User: How can a binder grip a site where exposed hydrophobic side chains on a sheet lie among charges of both signs? The target is 1857_t:CDS:1 from Diversisporales, and the design is a 63-residue helical minibinder.

Target: MYFRYINEEHPGITIEQITGKATELEVESCENISSVKRKFQDKEGIEPENQRLIFKDKPLDDKKMLSEYNIKNGDTLHLVVRLRGGSN

Starting binder: SLSREELEDMVDNVMLNEKAFLEIMKELRKVINKIMPDASEAKRAEHLEMMQEIVQEKMAAQQ

Predicted complex (target, then binder):
Amino acid sequence: MYFRYINEEHPGITIEQITGKATELEVESCENISSVKRKFQDKEGIEPENQRLIFKDKPLDDKKMLSEYNIKNGDTLHLVVRLRGGSN
Amino acid sequence: SLSREELEDMVDNVMLNEKAFLEIMKELRKVINKIMPDASEAKRAEHLEMMQEIVQEKMAAQQ
């Protein structure tokens, strides 16, 4: 049984935080933005509700797919983190 | 174009590392150029003016 199929060039995007830190994620074009945010959370620990993803000045809707924004392999999304001040 | 809320979050992110008004604005200019590469110069300037107001408000609130 041949069960391992490794594609060395996995589909991927870069999430660049405003502070300059870049994180690469493996994603599929049919994947929605909420799933991308979950993957980022797994790597960086920021809750999806505090992640604002932006592509070419468009804020990305959690319910839409990467393909709906024409986001392709190798593209960079920009992340702005909502910094909650906690209680007042 | 970005909402005021999104611009406020951008300001908050930059203000983590930069404290002086001029340095904050320099960094925000770099950021807006990266985020809005296809927008006109006038559009980017409009967003920078909004962010400048936000920075001034946040710095005043820290006094």
């Amino acid at each position: 049984m041949y069960f391992r199929y490794i594609n060395e060039e996995h589909p991927g995007i870069t999430i660049e935080q405003i502070t300059g830190k870049a994180t690469e994620l493996e994603v599929e074009s049919c994947e929605n933005i909420s799933s991308v945010k979950r993957k980022f959370q797994d790597k960086e620990g920021i809750e999806p509700e505090n992640q604002r993803l932006i592509f070419k000045d468009k804020p990305l809707d959690d319910k839409k797919m990467l393909s709906e924004y024409n986001i392709k392999n190798g593209d960079t999304l920009h992340l702005v983190v909502r910094l909650r001040g906690g209680s007042n | 174009s970005l909402s005021r809320e999104e611009l406020e979050d951008m300001v908050d992110n930059v203000m983590l590392n930069e404290k002086a008004f001029l340095e904050i604005m320099k960094e925000l200019r770099k950021v807006i150029n990266k985020i809005m590469p296809d927008a006109s110069e006038a559009k980017r300037a409009e967003h920078l003016e909004m962010m400048q107001e936000i920075v001034q408000e946040k710095m005043a609130a820290q006094q």

Advisor: It has to cover nonpolar surface while leaving nearby charges paired or in water. All structures and changes in binding here come from computation, not measurement. Each round mutates the working design, the best binder so far.

User: Binder D9 forms a salt bridge with target R52 and touches R82, while binder D38 grazes target K56. What does D9N/D38F do to binding?

Advisor: It weakens predicted binding. The model cannot place this variant reliably, but neutralizing D9 plausibly costs the salt bridge.

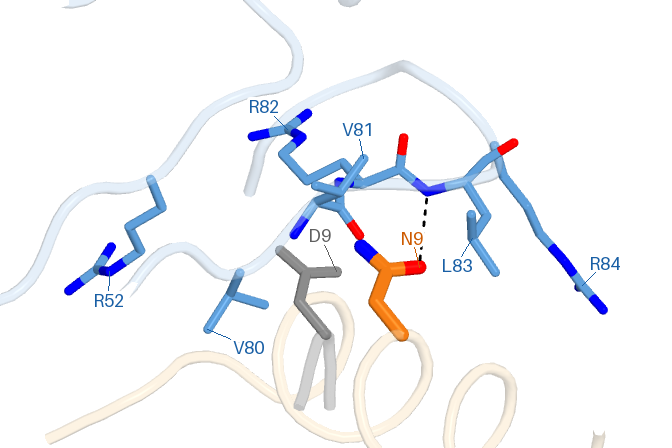
D9N near target R52 and R82, with the old side chain gray, the new orange and target residues blue. In every panel, a dashed line is a polar contact in that particular model; only those that persist from model to model count as bonds in the text.

User: Say what L2A/E5W/L16Q does to the interaction. L2 touches target I54 and P59, E5 pairs with target R52 and R82, and L16 meets target L83.

Advisor: It loosens the modelled interaction. The new contacts are uncertain; losing both nonpolar packing and an acid may explain it.

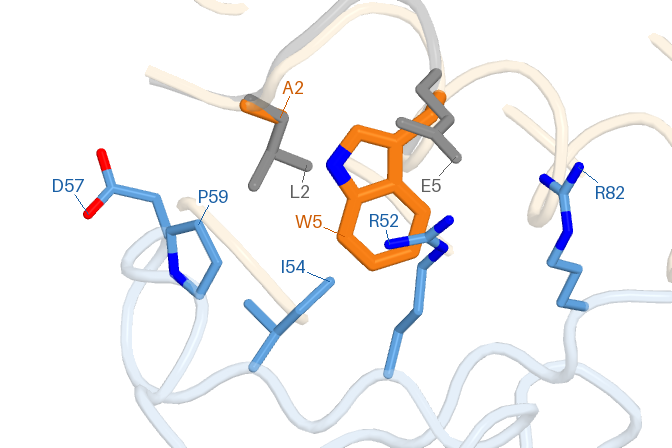
E5W and L2A overlaid on the earlier pose, near target R52, I54 and P59.

User: N13 rests against target I18 and V81, hydrogen-bonding to the latter's backbone. Is E5K/N13K likely to be harmful?

Advisor: Yes, harm is predicted. No dependable pose emerges, though a lysine replacing E5 could repel the target's arginines.

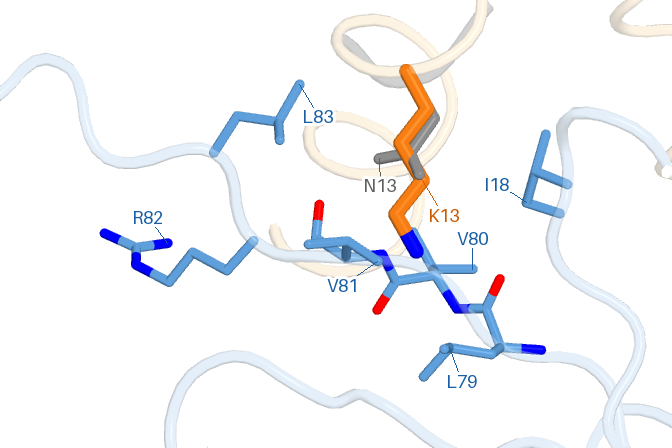
N13K overlaid on the earlier pose, near target I18 and V81.

User: V31 touches target I18, and M36 target D57. Does V31Y/M36R hurt or help?

Advisor: It hurts, by prediction. Tyrosine may be too bulky beside target I18, but the geometry is unresolved.

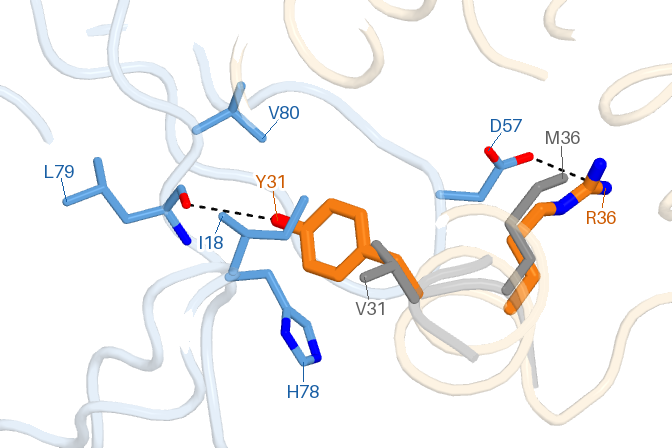
V31Y and M36R near target I18 and D57.

User: K34 pairs with target E16. Does E5K/L16V/K34R strengthen binding?

Advisor: No, computed binding gets weaker, and the placement is unreliable. The charge reversal at E5 is again a suspect.

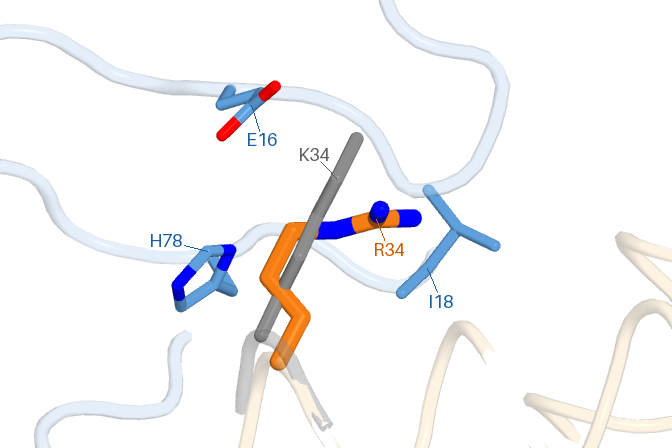
K34R near target E16, I18 and H78.

User: E6 lies against target R52 and P59. What does E6I/N13K do to binding?

Advisor: It is expected to weaken binding. With no trustworthy structure, loss of N13's hydrogen bond is only a possible cause.

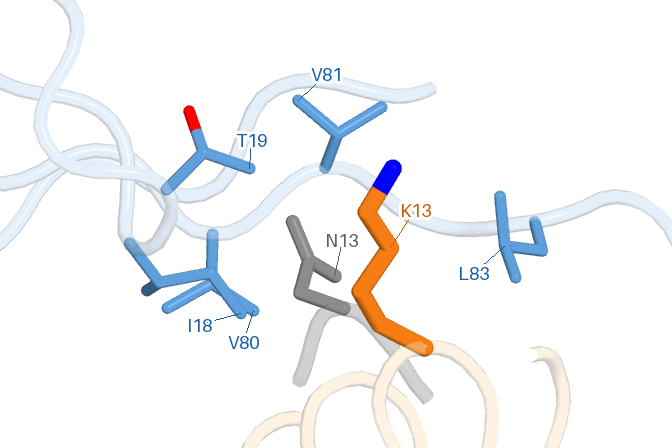
N13K near target I18, V81 and L83.

User: E46 and E57, on the binder's third helix, lack lasting target contacts. Say what N13K/E46R/E57R does to the interaction.

Advisor: It loosens the predicted interaction and leaves the pose doubtful. N13K, the only interface mutation, is the likeliest cause, although the added positive charge could matter too.

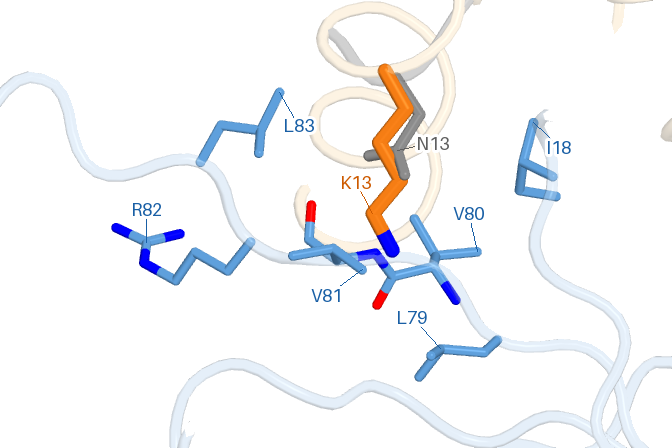
N13K superposed on the earlier pose, beside target V81 and R82.

User: Is E6D/D9Y/K34R likely to be harmful? It alters residues facing target R52 and E16.

Advisor: Yes, the model suggests harm. Its contacts are unclear, but tyrosine cannot replace D9's charge pairing.

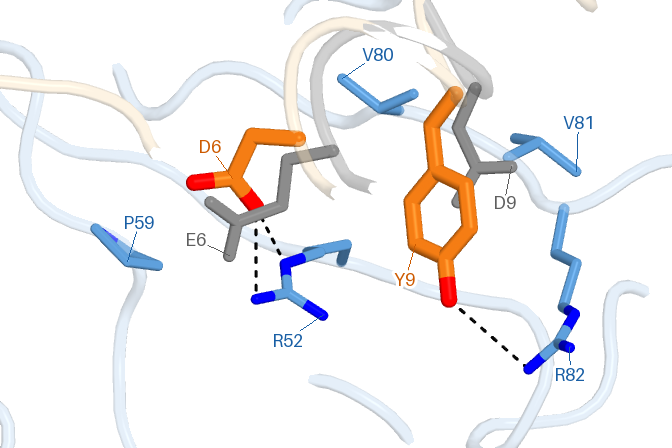
D9Y and E6D near target R52, P59 and R82.

User: M10 sits on target V80, N17 grazes target T19, and E27 grazes target I18. Does M10I/N17Q/E27R hurt or help?

Advisor: It helps greatly in the prediction, and all three enter the working design. I10 still covers target V80, Q17 packs against target T19 and hydrogen-bonds to its backbone, and R27 only brushes the surface. Binder E6 also gains a salt bridge to target R52. Glutamine's longer reach and isoleucine's greater rigidity may both contribute.

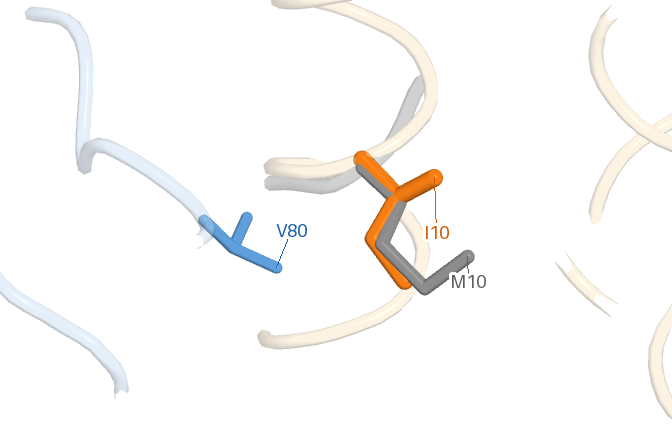
M10I beside target V80.

User: E5 and D9 now both pair with target R52, and I10 covers target V80. Does E5D/D9E/I10Y strengthen binding?

Advisor: No, predicted binding gets much weaker, with no reliable pose. The charges are preserved, so altered reach or tyrosine's bulk may be responsible.

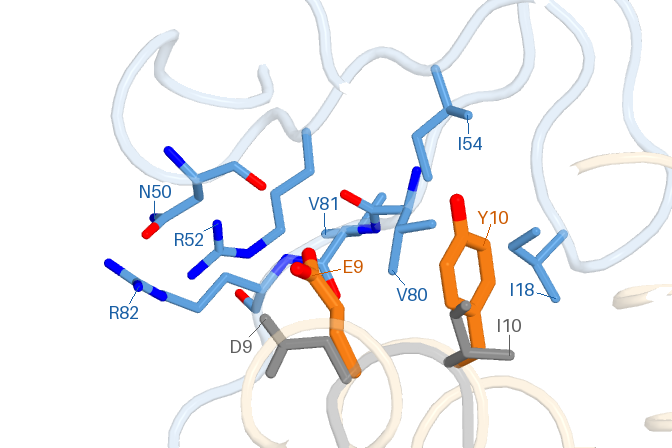
D9E and I10Y overlaid on the earlier pose, near target R52 and V80.

User: V31 touches target I18, while binder Q56 has no persistent partner. What does V31T/Q56K do to binding?

Advisor: It strengthens modelled binding, and both are kept. T31 still meets target I18, binder K56 makes no stable contact, and E6 loses its bridge to target R52. These contacts do not explain the gain.

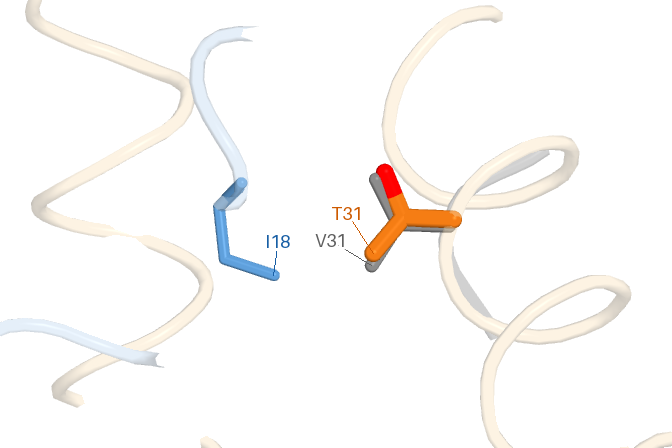
V31T beside target I18.

User: I35 lies on target I54 and H78 and shares a backbone hydrogen bond with target D57, which binder M36 touches and A39 grazes. Say what I35R/M36K/A39P does to the interaction.

Advisor: It sharply loosens the computed interaction, leaving the placement uncertain. Arginine may put charge into a hydrophobic contact, and proline could distort the loop.

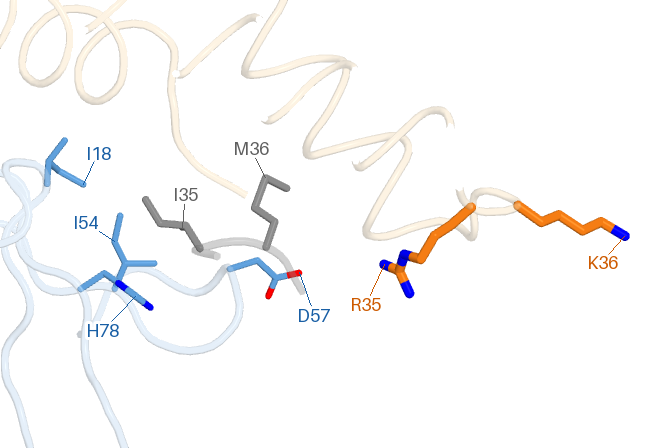
I35R and M36K overlaid on the earlier pose, near target I54, D57 and H78.

User: E6 still touches target R52 and P59, and D38 grazes target K56. Is E6L/D38Y likely to be harmful?

Advisor: No, a large benefit is predicted, and both join the working design. L6 keeps those neighbors and adds target I54 and V80, while binder L2 leaves I54. Y38 leans on target K56, and both Y38 and A39 make backbone hydrogen bonds to target D57. Fuller hydrophobic coverage and a better anchored loop are plausible reasons, though their shares cannot be separated.

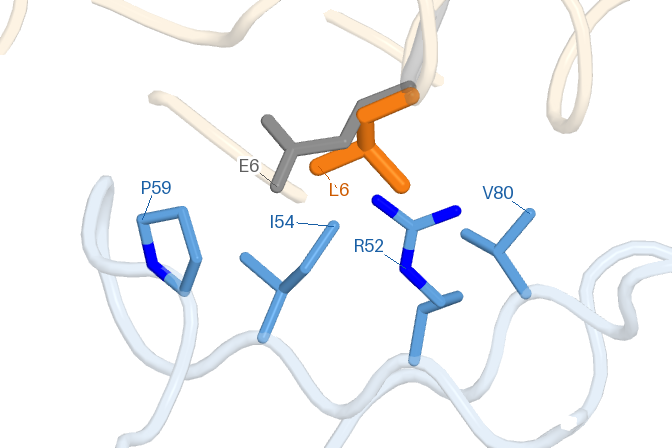
E6L among target R52, I54, P59 and V80.

User: L2 touches target P59, L16 target L83, and P37 target K56. Does L2M/L16R/P37K hurt or help?

Advisor: It hurts predicted binding badly. M2 shifts to target I54, R16 stays on target L83, and K37 merely brushes target D57. Binder I35 and Y38 lose their hydrogen bonds to D57, suggesting that proline holds the loop in shape.

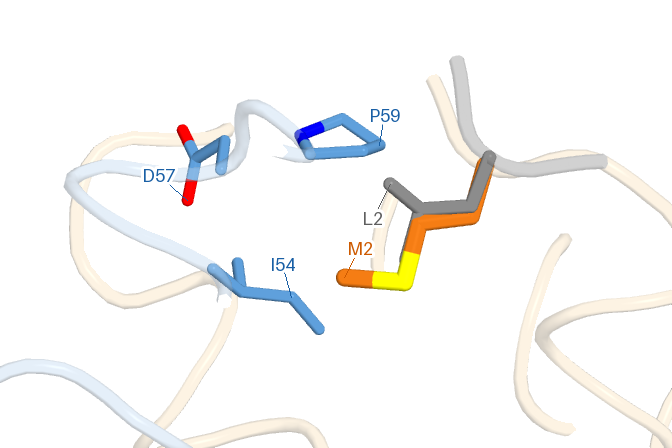
L2M near target I54, D57 and P59.

User: K34 pairs with target E16 and touches H78, while binder M36 now just grazes target D57. Does K34Q/M36I strengthen binding?

Advisor: No, modelled binding gets weaker. I36 settles against target D57, but Q34 only skims target H78, and P37 leaves target K56. The missing salt bridge probably matters.

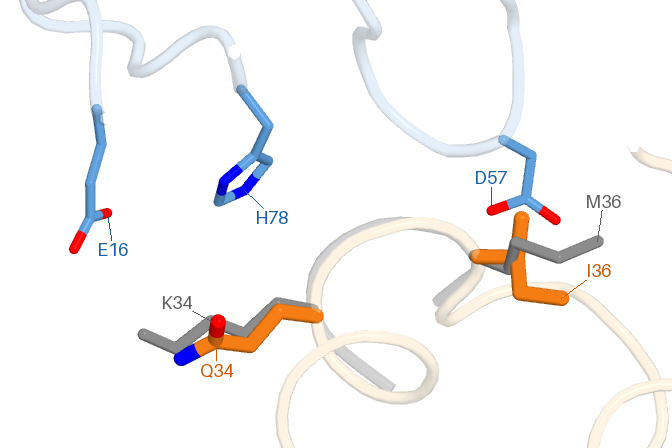
K34Q and M36I near target E16, D57 and H78.

User: N13 hydrogen-bonds to target V81, and Y38 rests on target K56. What does N13K/Y38G do to binding?

Advisor: It greatly weakens predicted binding. K13 touches target I18 and L83 without the V81 bond, while G38 keeps its backbone bond to target D57 but lacks the ring's packing. Both losses may count.

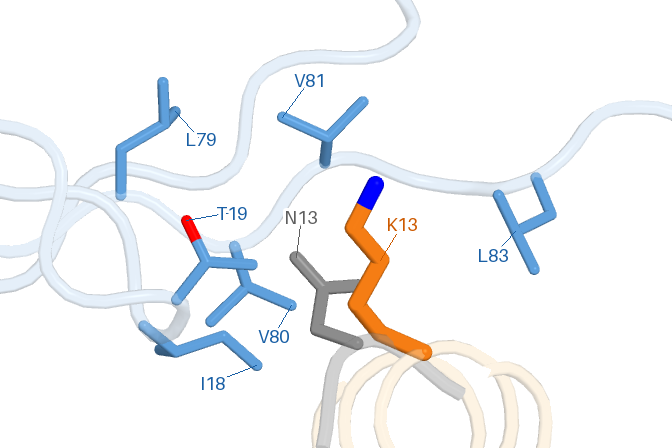
N13K near target I18, V81 and L83.

User: Say what N13L/I35K does to the interaction, given N13's bond to target V81 and I35's place on target I54 and H78.

Advisor: It loosens the computed interaction severely. No pose is convincing, but leucine's side chain cannot hydrogen-bond, and lysine probably suits the hydrophobic contact poorly.

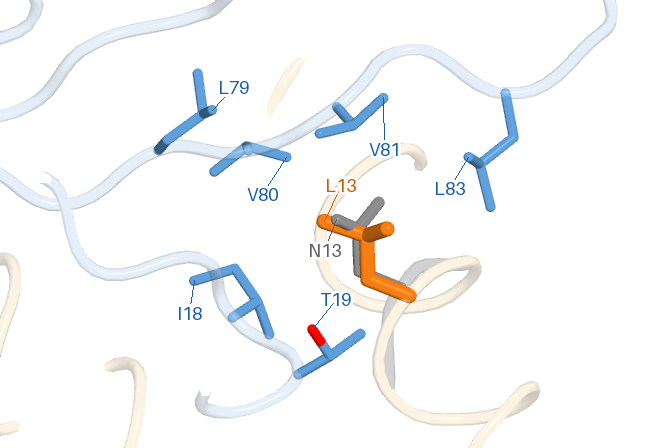
N13L overlaid on the earlier pose, near target I18 and V81.

User: I10 covers target V80, and Y38 meets target K56 and D57. Is I10M/Y38G likely to be harmful?

Advisor: Yes, it is predicted to be. M10 still covers target V80, but G38 has no lasting contact and P37 leaves target K56, perhaps because glycine loosens the loop. The drop is smaller than with N13K/Y38G, suggesting that N13K costs more than I10M.

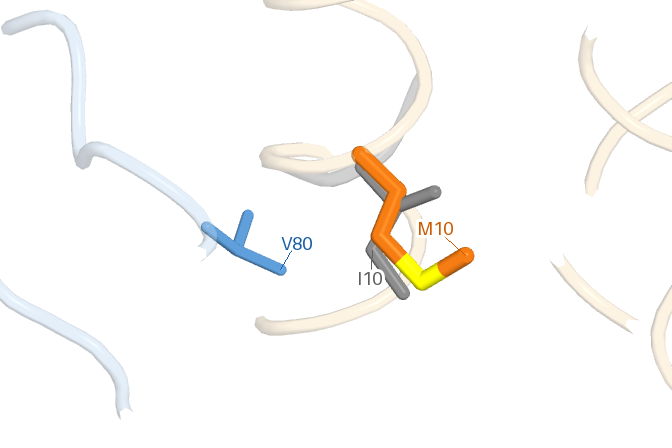
I10M beside target V80.

User: S3 has no stable partner, while D9 pairs with target R52 and touches R82. Does S3G/D9L hurt or help?

Advisor: It hurts in the model. L9 keeps target R82 but loses the salt bridge, the likeliest cause. Packing of L2 against target P59 and of N13 against target V81 also disappears.

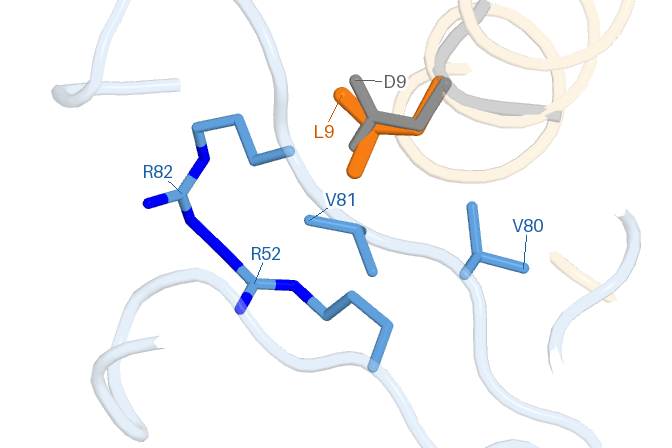
D9L near target R52 and R82.

User: Which design is best overall, and what does this target want?

Advisor: The best carries E6L/M10I/N17Q/E27R/V31T/D38Y/Q56K and is predicted to bind far better than the start, with a confidently modelled interface.

Final binder: SLSRELLEDIVDNVMLQEKAFLEIMKRLRKTINKIMPYASEAKRAEHLEMMQEIVKEKMAAQQ

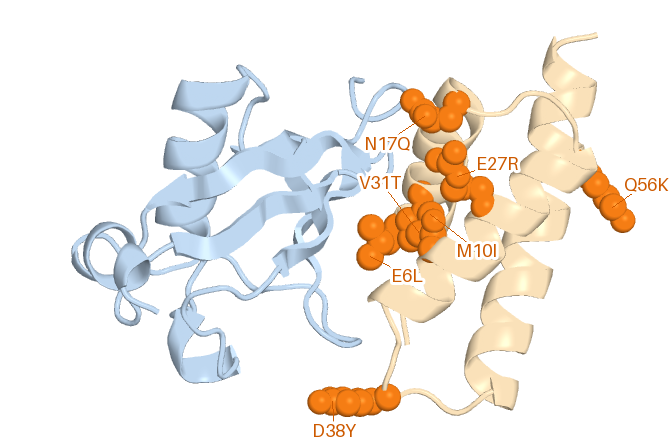
The final complex, with the target pale blue, the binder pale orange and side chains differing from the start as orange spheres.

The predictions favor aliphatic side chains at binder L6, I10 and I35, covering target I54 and V80. Around them they favor complementary charges: E5 and D9 facing target R82 and R52, and K34 facing target E16. An amide at N13 reaches the backbone of target V81, while L16, Q17 and T31 cover target L83, T19 and I18. In the binder's loop, P37 and Y38 rest on target K56, and I35, Y38 and A39 make backbone hydrogen bonds to target D57.

They disfavor removing those charges, placing positive side chains at 13 or 35, putting tyrosine at 10 or 31, and making the loop more flexible at 37 or 38. Because every round combines mutations, these preferences for individual positions remain inferences.